Biochemist: The target is the carrier domain of the nonribosomal peptide synthetase easA from Emericella nidulans: TNNEVVEKDIREICAEVLRRPVGKIKLDKSFIAQGGDSLLAIKLMARCGEAGYTITINDMLQATSIRELCQSVKLAE

The starting nanobody, numbered sequentially rather than by an antibody scheme, is: QVQLVESGGGLVQAGGSLRLSCAASGSLSSNSLQGWYRQAPGKQRELVAVINSNGNARYADSVEGRSTISSDNAKNTVYLQLSSLKPEDTAVYYCNAVLYSPTRGYDVTDYWGQGTQVTVSS

Structural biologist: Every structure and every change in binding here is a prediction, not a measurement.

Biochemist: The first round combines p.Val50Asn in CDR2 with p.Tyr100Trp in CDR3. What do they do?

Structural biologist: Val50 grazes the target's Ile32, Ser38 and Leu61, while Tyr100 rests against its Ile42, Met45 and Ile57. The pair ranks about the same, so the starting sequence remains the working design. The pose changes, though: Asn50 hydrogen-bonds to the target's Gln62, and Trp100 lies against Ile57 and Leu61. Neither substitution can be judged separately.

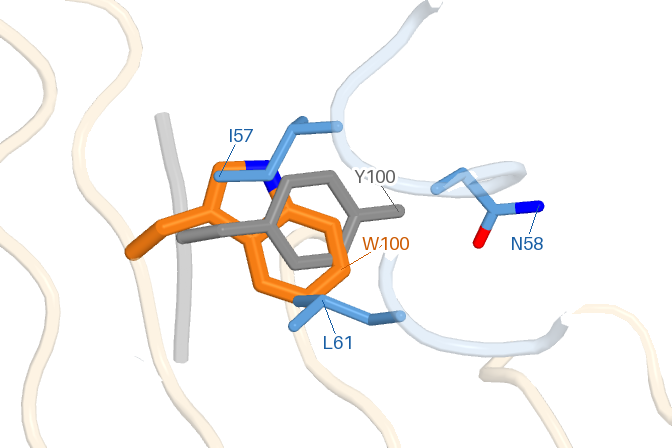
The p.Tyr100Trp site near target Ile57, Asn58 and Leu61, with the old binder laid onto the new pose, the old side chain gray, the new one orange and target residues blue. The close-ups each come from a single predicted structure, whose polar contacts are dashed; some don't hold up in repeat predictions, and the text doesn't count them.

Biochemist: What about p.Arg58Gln in CDR2?

Structural biologist: Arg58 lies against the target's Ile32 and Leu61 and hydrogen-bonds to the backbone of Leu61, Gln62 and Ala63. Computed binding goes up sharply, making this the working design. Gln58 keeps those contacts except the Gln62 bond, and adds a hydrogen bond to the target's Ser30. An amide can both donate and accept hydrogen bonds, and probably suits this partly hydrophobic spot better than a charge.

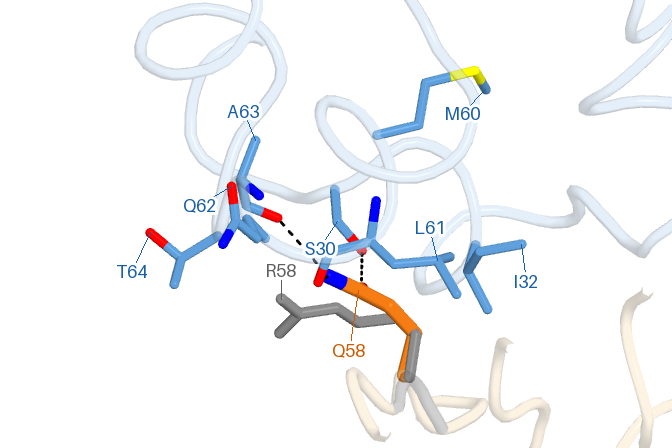
The p.Arg58Gln site with target Ser30, Ile32 and Met60 through Thr64.

Biochemist: And p.Asn56Leu, in the same loop?

Structural biologist: The binder's Asn56 hydrogen-bonds to the target's Asn58 and touches Leu61. The ranking hardly moves, and the working design stays. Leu56 sits against the target's Asn58, Leu61 and Gln62, so added packing may offset the lost hydrogen bond.

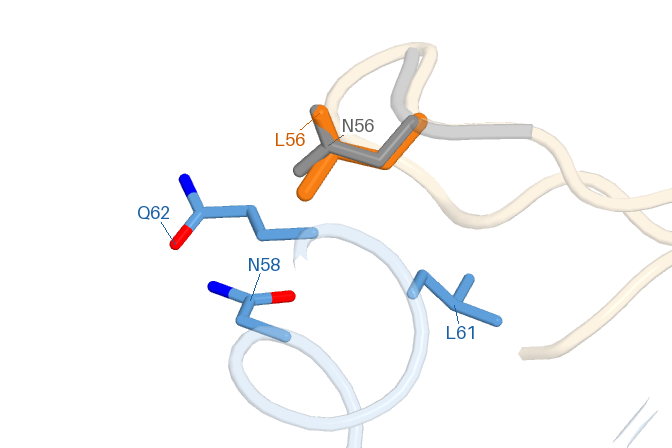
The p.Asn56Leu site with target Asn58, Leu61 and Gln62.

Biochemist: How does p.Leu33Phe in CDR1 fare together with p.Ile51Val in CDR2?

Structural biologist: Leu33 nestles against the target's Ser38 and Ile57, and Ile51 only brushes Leu61. The variant ranks far worse and is dropped. It has no reliable predicted pose. The larger ring may crowd the interface, or the shorter valine may support CDR2 less well, but the two cannot be separated.

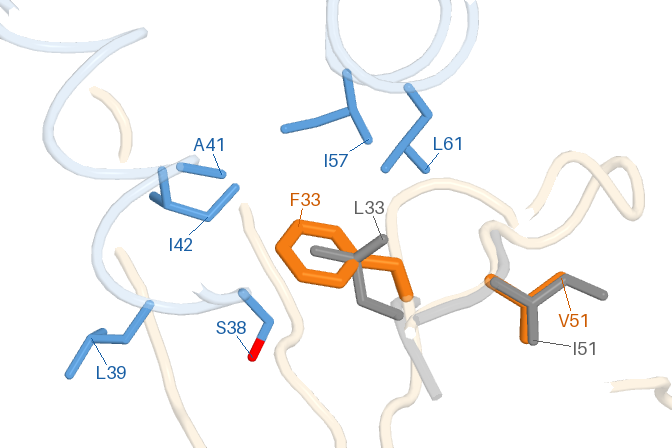
The p.Leu33Phe and p.Ile51Val sites with target residues including Ser38, Ile42, Ile57 and Leu61.

Biochemist: What happens with p.Ala57Trp in CDR2?

Structural biologist: The binder's Ala57 has only a glancing contact with the target's Leu61. Computed binding goes down, so alanine stays. Tryptophan makes the same marginal contact despite its bulk, and the contacts don't explain the decline.

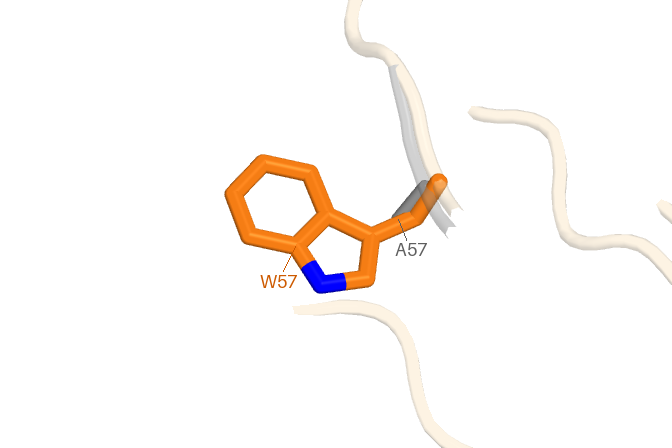
The p.Ala57Trp site, with no target residue close enough to be drawn.

Biochemist: And p.Gln58Asp?

Structural biologist: Gln58 links the target's Ser30 to the backbone of Leu61 and Ala63, while leaning on Ile32 and Leu61. With aspartate the design ranks far worse, and glutamine is kept. No dependable pose emerges. Aspartate is shorter, negatively charged and unable to donate side-chain hydrogen bonds, which would plausibly make it a poor partner for backbone carbonyls.

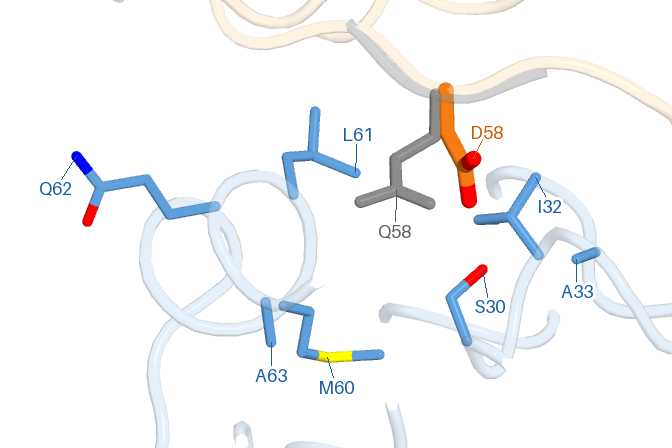
The p.Gln58Asp variant laid onto the earlier design's pose, with target Ser30, Ile32, Ala33 and Met60 through Ala63.

Biochemist: In CDR3, what does p.Val98Ala do?

Structural biologist: Val98 fits against the target's Ser38 and Leu39. Alanine ranks worse and is not kept. It only skims Ser38 and Ile42, suggesting that valine's branches are needed to reach Leu39.

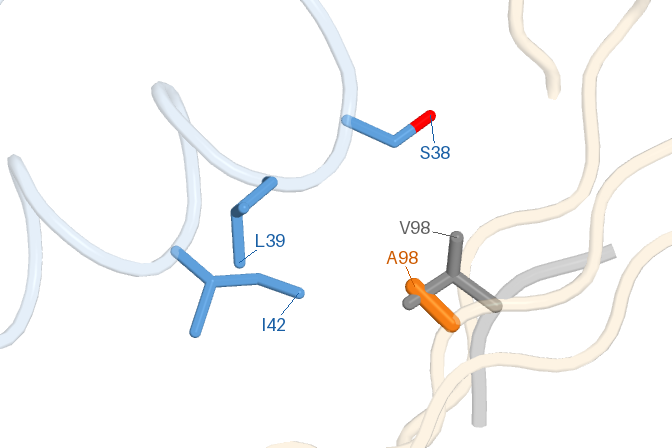
The p.Val98Ala site with target Ser38, Leu39 and Ile42.

Biochemist: And p.Val98Ser?

Structural biologist: This replaces the same valine beside Ser38 and Leu39. Computed binding goes down steeply, so Val98 remains. The complex cannot be modelled with confidence. Serine is polar as well as small, which may be why it does worse than alanine on this hydrophobic surface.

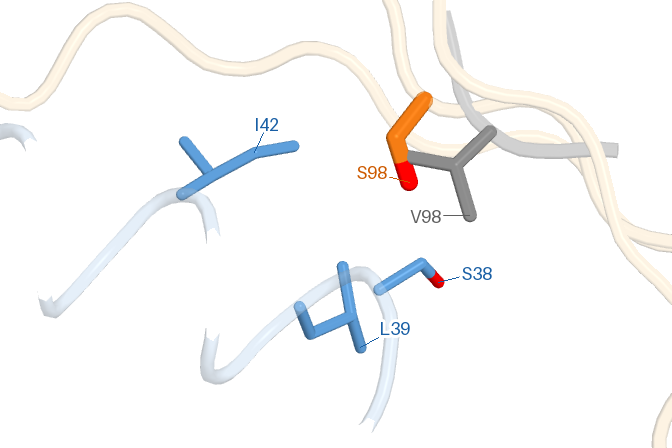
The p.Val98Ser site with target Ser38, Leu39 and Ile42.

Biochemist: Further along CDR3, what about p.Tyr106Ile?

Structural biologist: Tyr106 has no consistent contact with the target at this stage. The ranking is essentially unchanged, and tyrosine stays. Isoleucine finds no lasting contact either, so there is probably little to gain or lose.

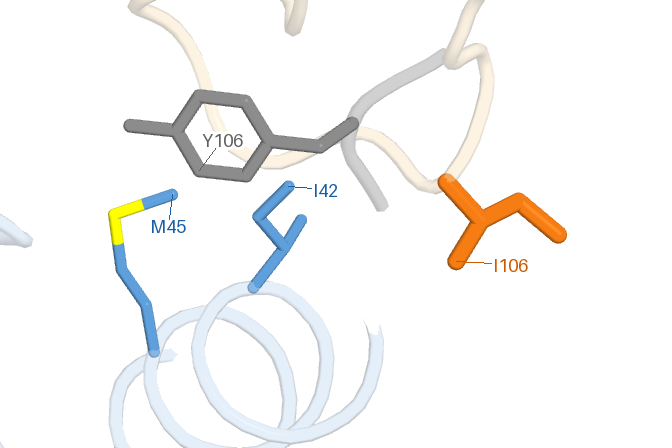
The p.Tyr106Ile site with target Ile42 and Met45.

Biochemist: Back in CDR2, how does p.Asn56Gly fare?

Structural biologist: Asn56 offers its hydrogen bond to the target's Asn58 and its contact with Leu61. Glycine ranks far worse and is set aside. Only a faint touch on Leu61 remains. Unlike leucine, glycine supplies nothing in place of the bond, and it may also loosen the loop.

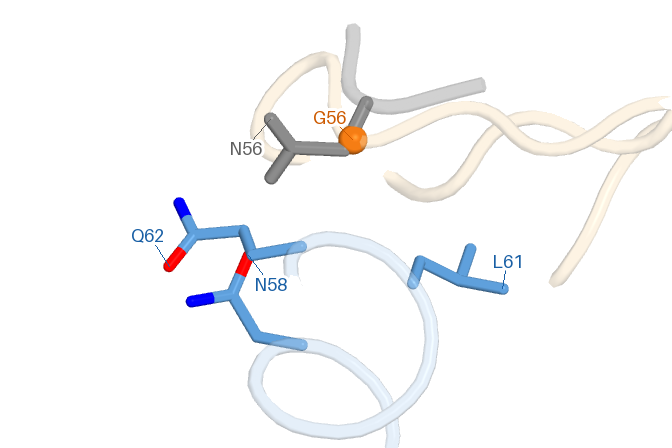
The p.Asn56Gly site with target Asn58, Leu61 and Gln62.

Biochemist: What does p.Asp110Glu in CDR3 do?

Structural biologist: Asp110 just reaches the target's Leu39. Computed binding goes up, and Glu110 joins Gln58 in the working design. Glutamate has the same charge and an extra methylene, but its contact with Leu39 is still marginal, so the contacts offer no clear explanation.

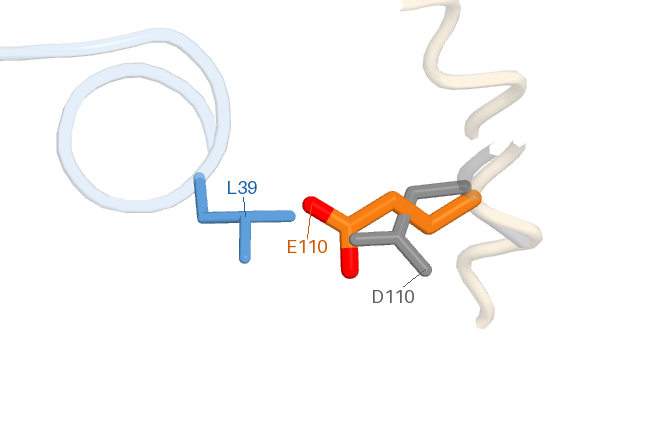
The p.Asp110Glu site with target Leu39.

Biochemist: With Glu110 in place, what does p.Asn56Gly do?

Structural biologist: Here Asn56 bonds to the target's Asn58 and lies against both Leu61 and Gln62. The variant ranks worse, leaving the working design as it is. Gly56 merely grazes Leu61 and Gln62. Elsewhere, the binder's Leu47 gains contact with Ile32 and its Tyr100 with Met45, but apparently these don't make up for the missing side chain.

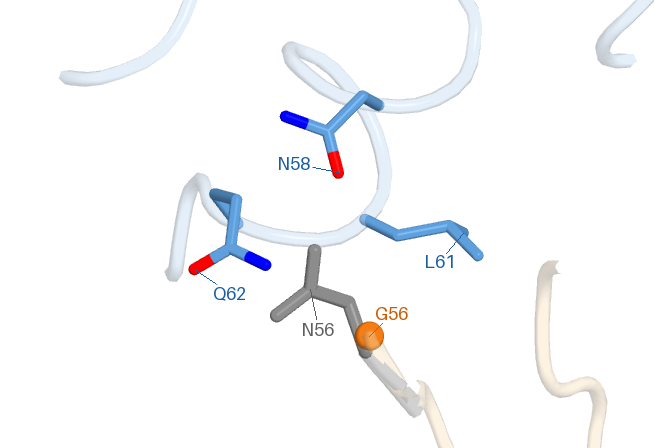
The p.Asn56Gly site in the Glu110 design, with target Asn58, Leu61 and Gln62.

Biochemist: And p.Tyr100Val?

Structural biologist: Tyr100 now rests on the target's Ile42 and Ile57. Computed binding goes down a long way, and tyrosine is retained. Val100 touches Ile42 and Met45 but not Ile57. The binder's Tyr37 and Gln58 gain hydrogen bonds, to Ser38 and the Met60 backbone respectively, but its Asn52 loses the bond to the target's Asn58, Val50 leaves Ile32, and Asn56 leaves Gln62. Valine seems too small to span the patch, letting the interface shift.

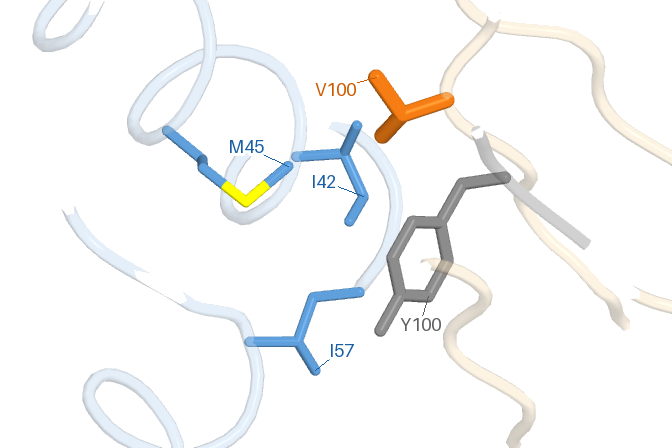
The p.Tyr100Val site with target Ile42, Met45 and Ile57.

Biochemist: What about the reversion p.Gln58Arg?

Structural biologist: Gln58 still bonds to the target's Ser30 and the Leu61 and Ala63 backbone, alongside Ile32. Arginine ranks worse, so glutamine stays. Arg58 restores the Gln62 backbone bond and reaches Thr64, while the binder's Leu47 and Glu110 settle against Ile32 and Leu39. Yet the Ser30 bond is gone, which suggests that this bond, or neutrality, matters more than extra contacts.

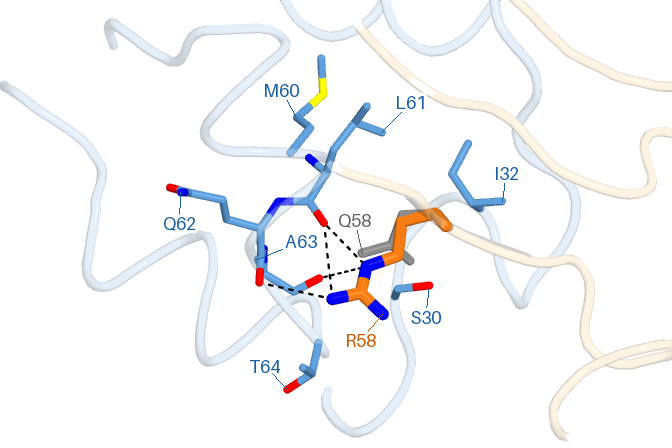
The p.Gln58Arg site with target Ser30, Ile32 and Met60 through Thr64.

Biochemist: And p.Gln58Thr?

Structural biologist: That replaces the same glutamine bridging Ser30, Leu61 and Ala63. The design ranks far worse and is discarded. Thr58 keeps the Ile32 and Leu61 contacts, including the Leu61 backbone bond, but misses Ser30 and Ala63. The binder's Val50, Asn54 and Asn56 also lose contacts, although Leu47 and Val108 gain some. Being neutral and polar seems insufficient without glutamine's reach.

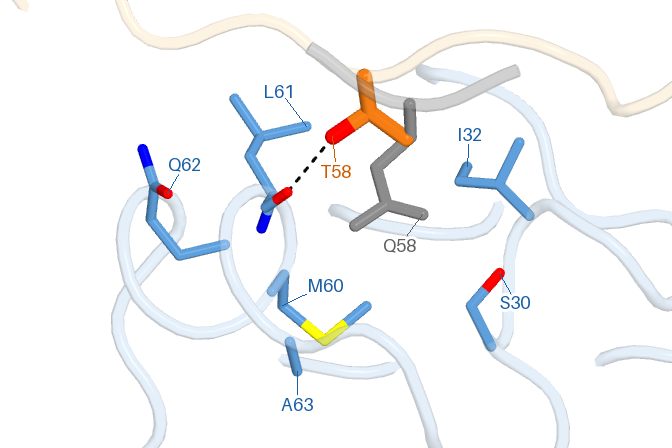
The p.Gln58Thr site with target Ser30, Ile32 and Met60 through Ala63.

Biochemist: What happens when p.Asn56Leu is paired with p.Gly105Arg in CDR3?

Structural biologist: Asn56 bonds to the target's Asn58 and touches Leu61 and Gln62, while Gly105 lightly brushes its Ile42 and Ala46. Computed binding goes up, and both enter the working design. Leu56 lies against Asn58, Leu61 and Gln62, whereas Arg105 only skims Ala46. The binder's Tyr100 and Arg104 gain contact with Met45, and Gln58 bonds to the Met60 backbone. Replacing glycine may steady CDR3, but leucine alone was tested only before Glu110 arrived, so neither substitution can take the credit.

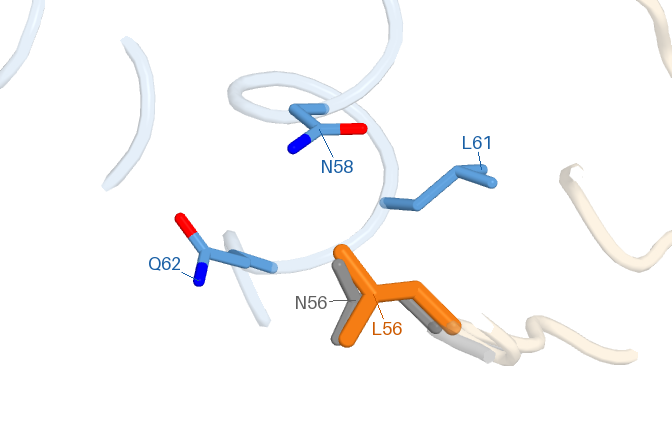
The p.Asn56Leu site with target Asn58, Leu61 and Gln62.

Biochemist: Which design is best overall?

Structural biologist: That one, carrying p.Asn56Leu, p.Arg58Gln, p.Gly105Arg and p.Asp110Glu. It ranks far better than the start, with a confidently predicted interface: QVQLVESGGGLVQAGGSLRLSCAASGSLSSNSLQGWYRQAPGKQRELVAVINSNGLAQYADSVEGRSTISSDNAKNTVYLQLSSLKPEDTAVYYCNAVLYSPTRRYDVTEYWGQGTQVTVSS

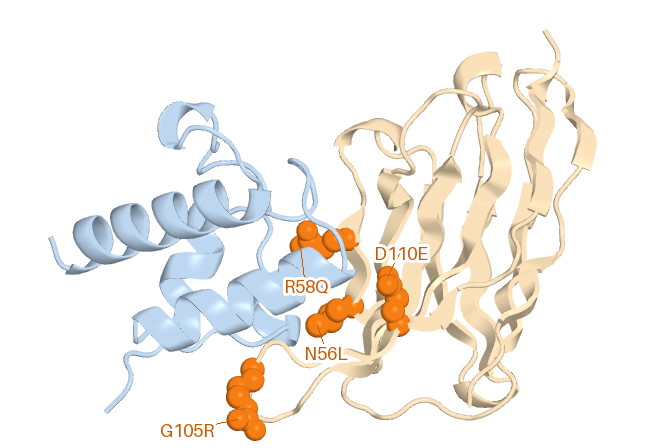
The whole final complex, with the target pale blue, the binder pale orange and side chains that differ from the start as orange spheres.

Biochemist: So what does this target want from a binder?

Structural biologist: The predictions favor a long, neutral hydrogen-bonding side chain at binder position 58, with glutamine joining the target's Ser30 to the backbone around Leu61. Position 56 needs a side chain against the target's Asn58 and Leu61, and either asparagine or leucine serves.

They also favor hydrophobic cover over the target's Leu39, Ile42, Met45 and Ile57, supplied by branched Val98 and aromatic Tyr100 with Leu33 and Val108. Glutamate is preferred to aspartate at 110, for unclear reasons.

Other modelled contacts are never tested by substitution. The binder's Asn52 and Asn54 bond to the target's Asn58, while in the framework Tyr37 bonds to Ser38, Leu47 meets Ile32 and Asp37, and Asp61 forms a salt bridge with Lys29.

The predictions argue against short or charged residues at binder position 58, glycine at 56, tryptophan at 57, alanine or serine at 98, valine at 100, and the combination of Phe33 with Val51.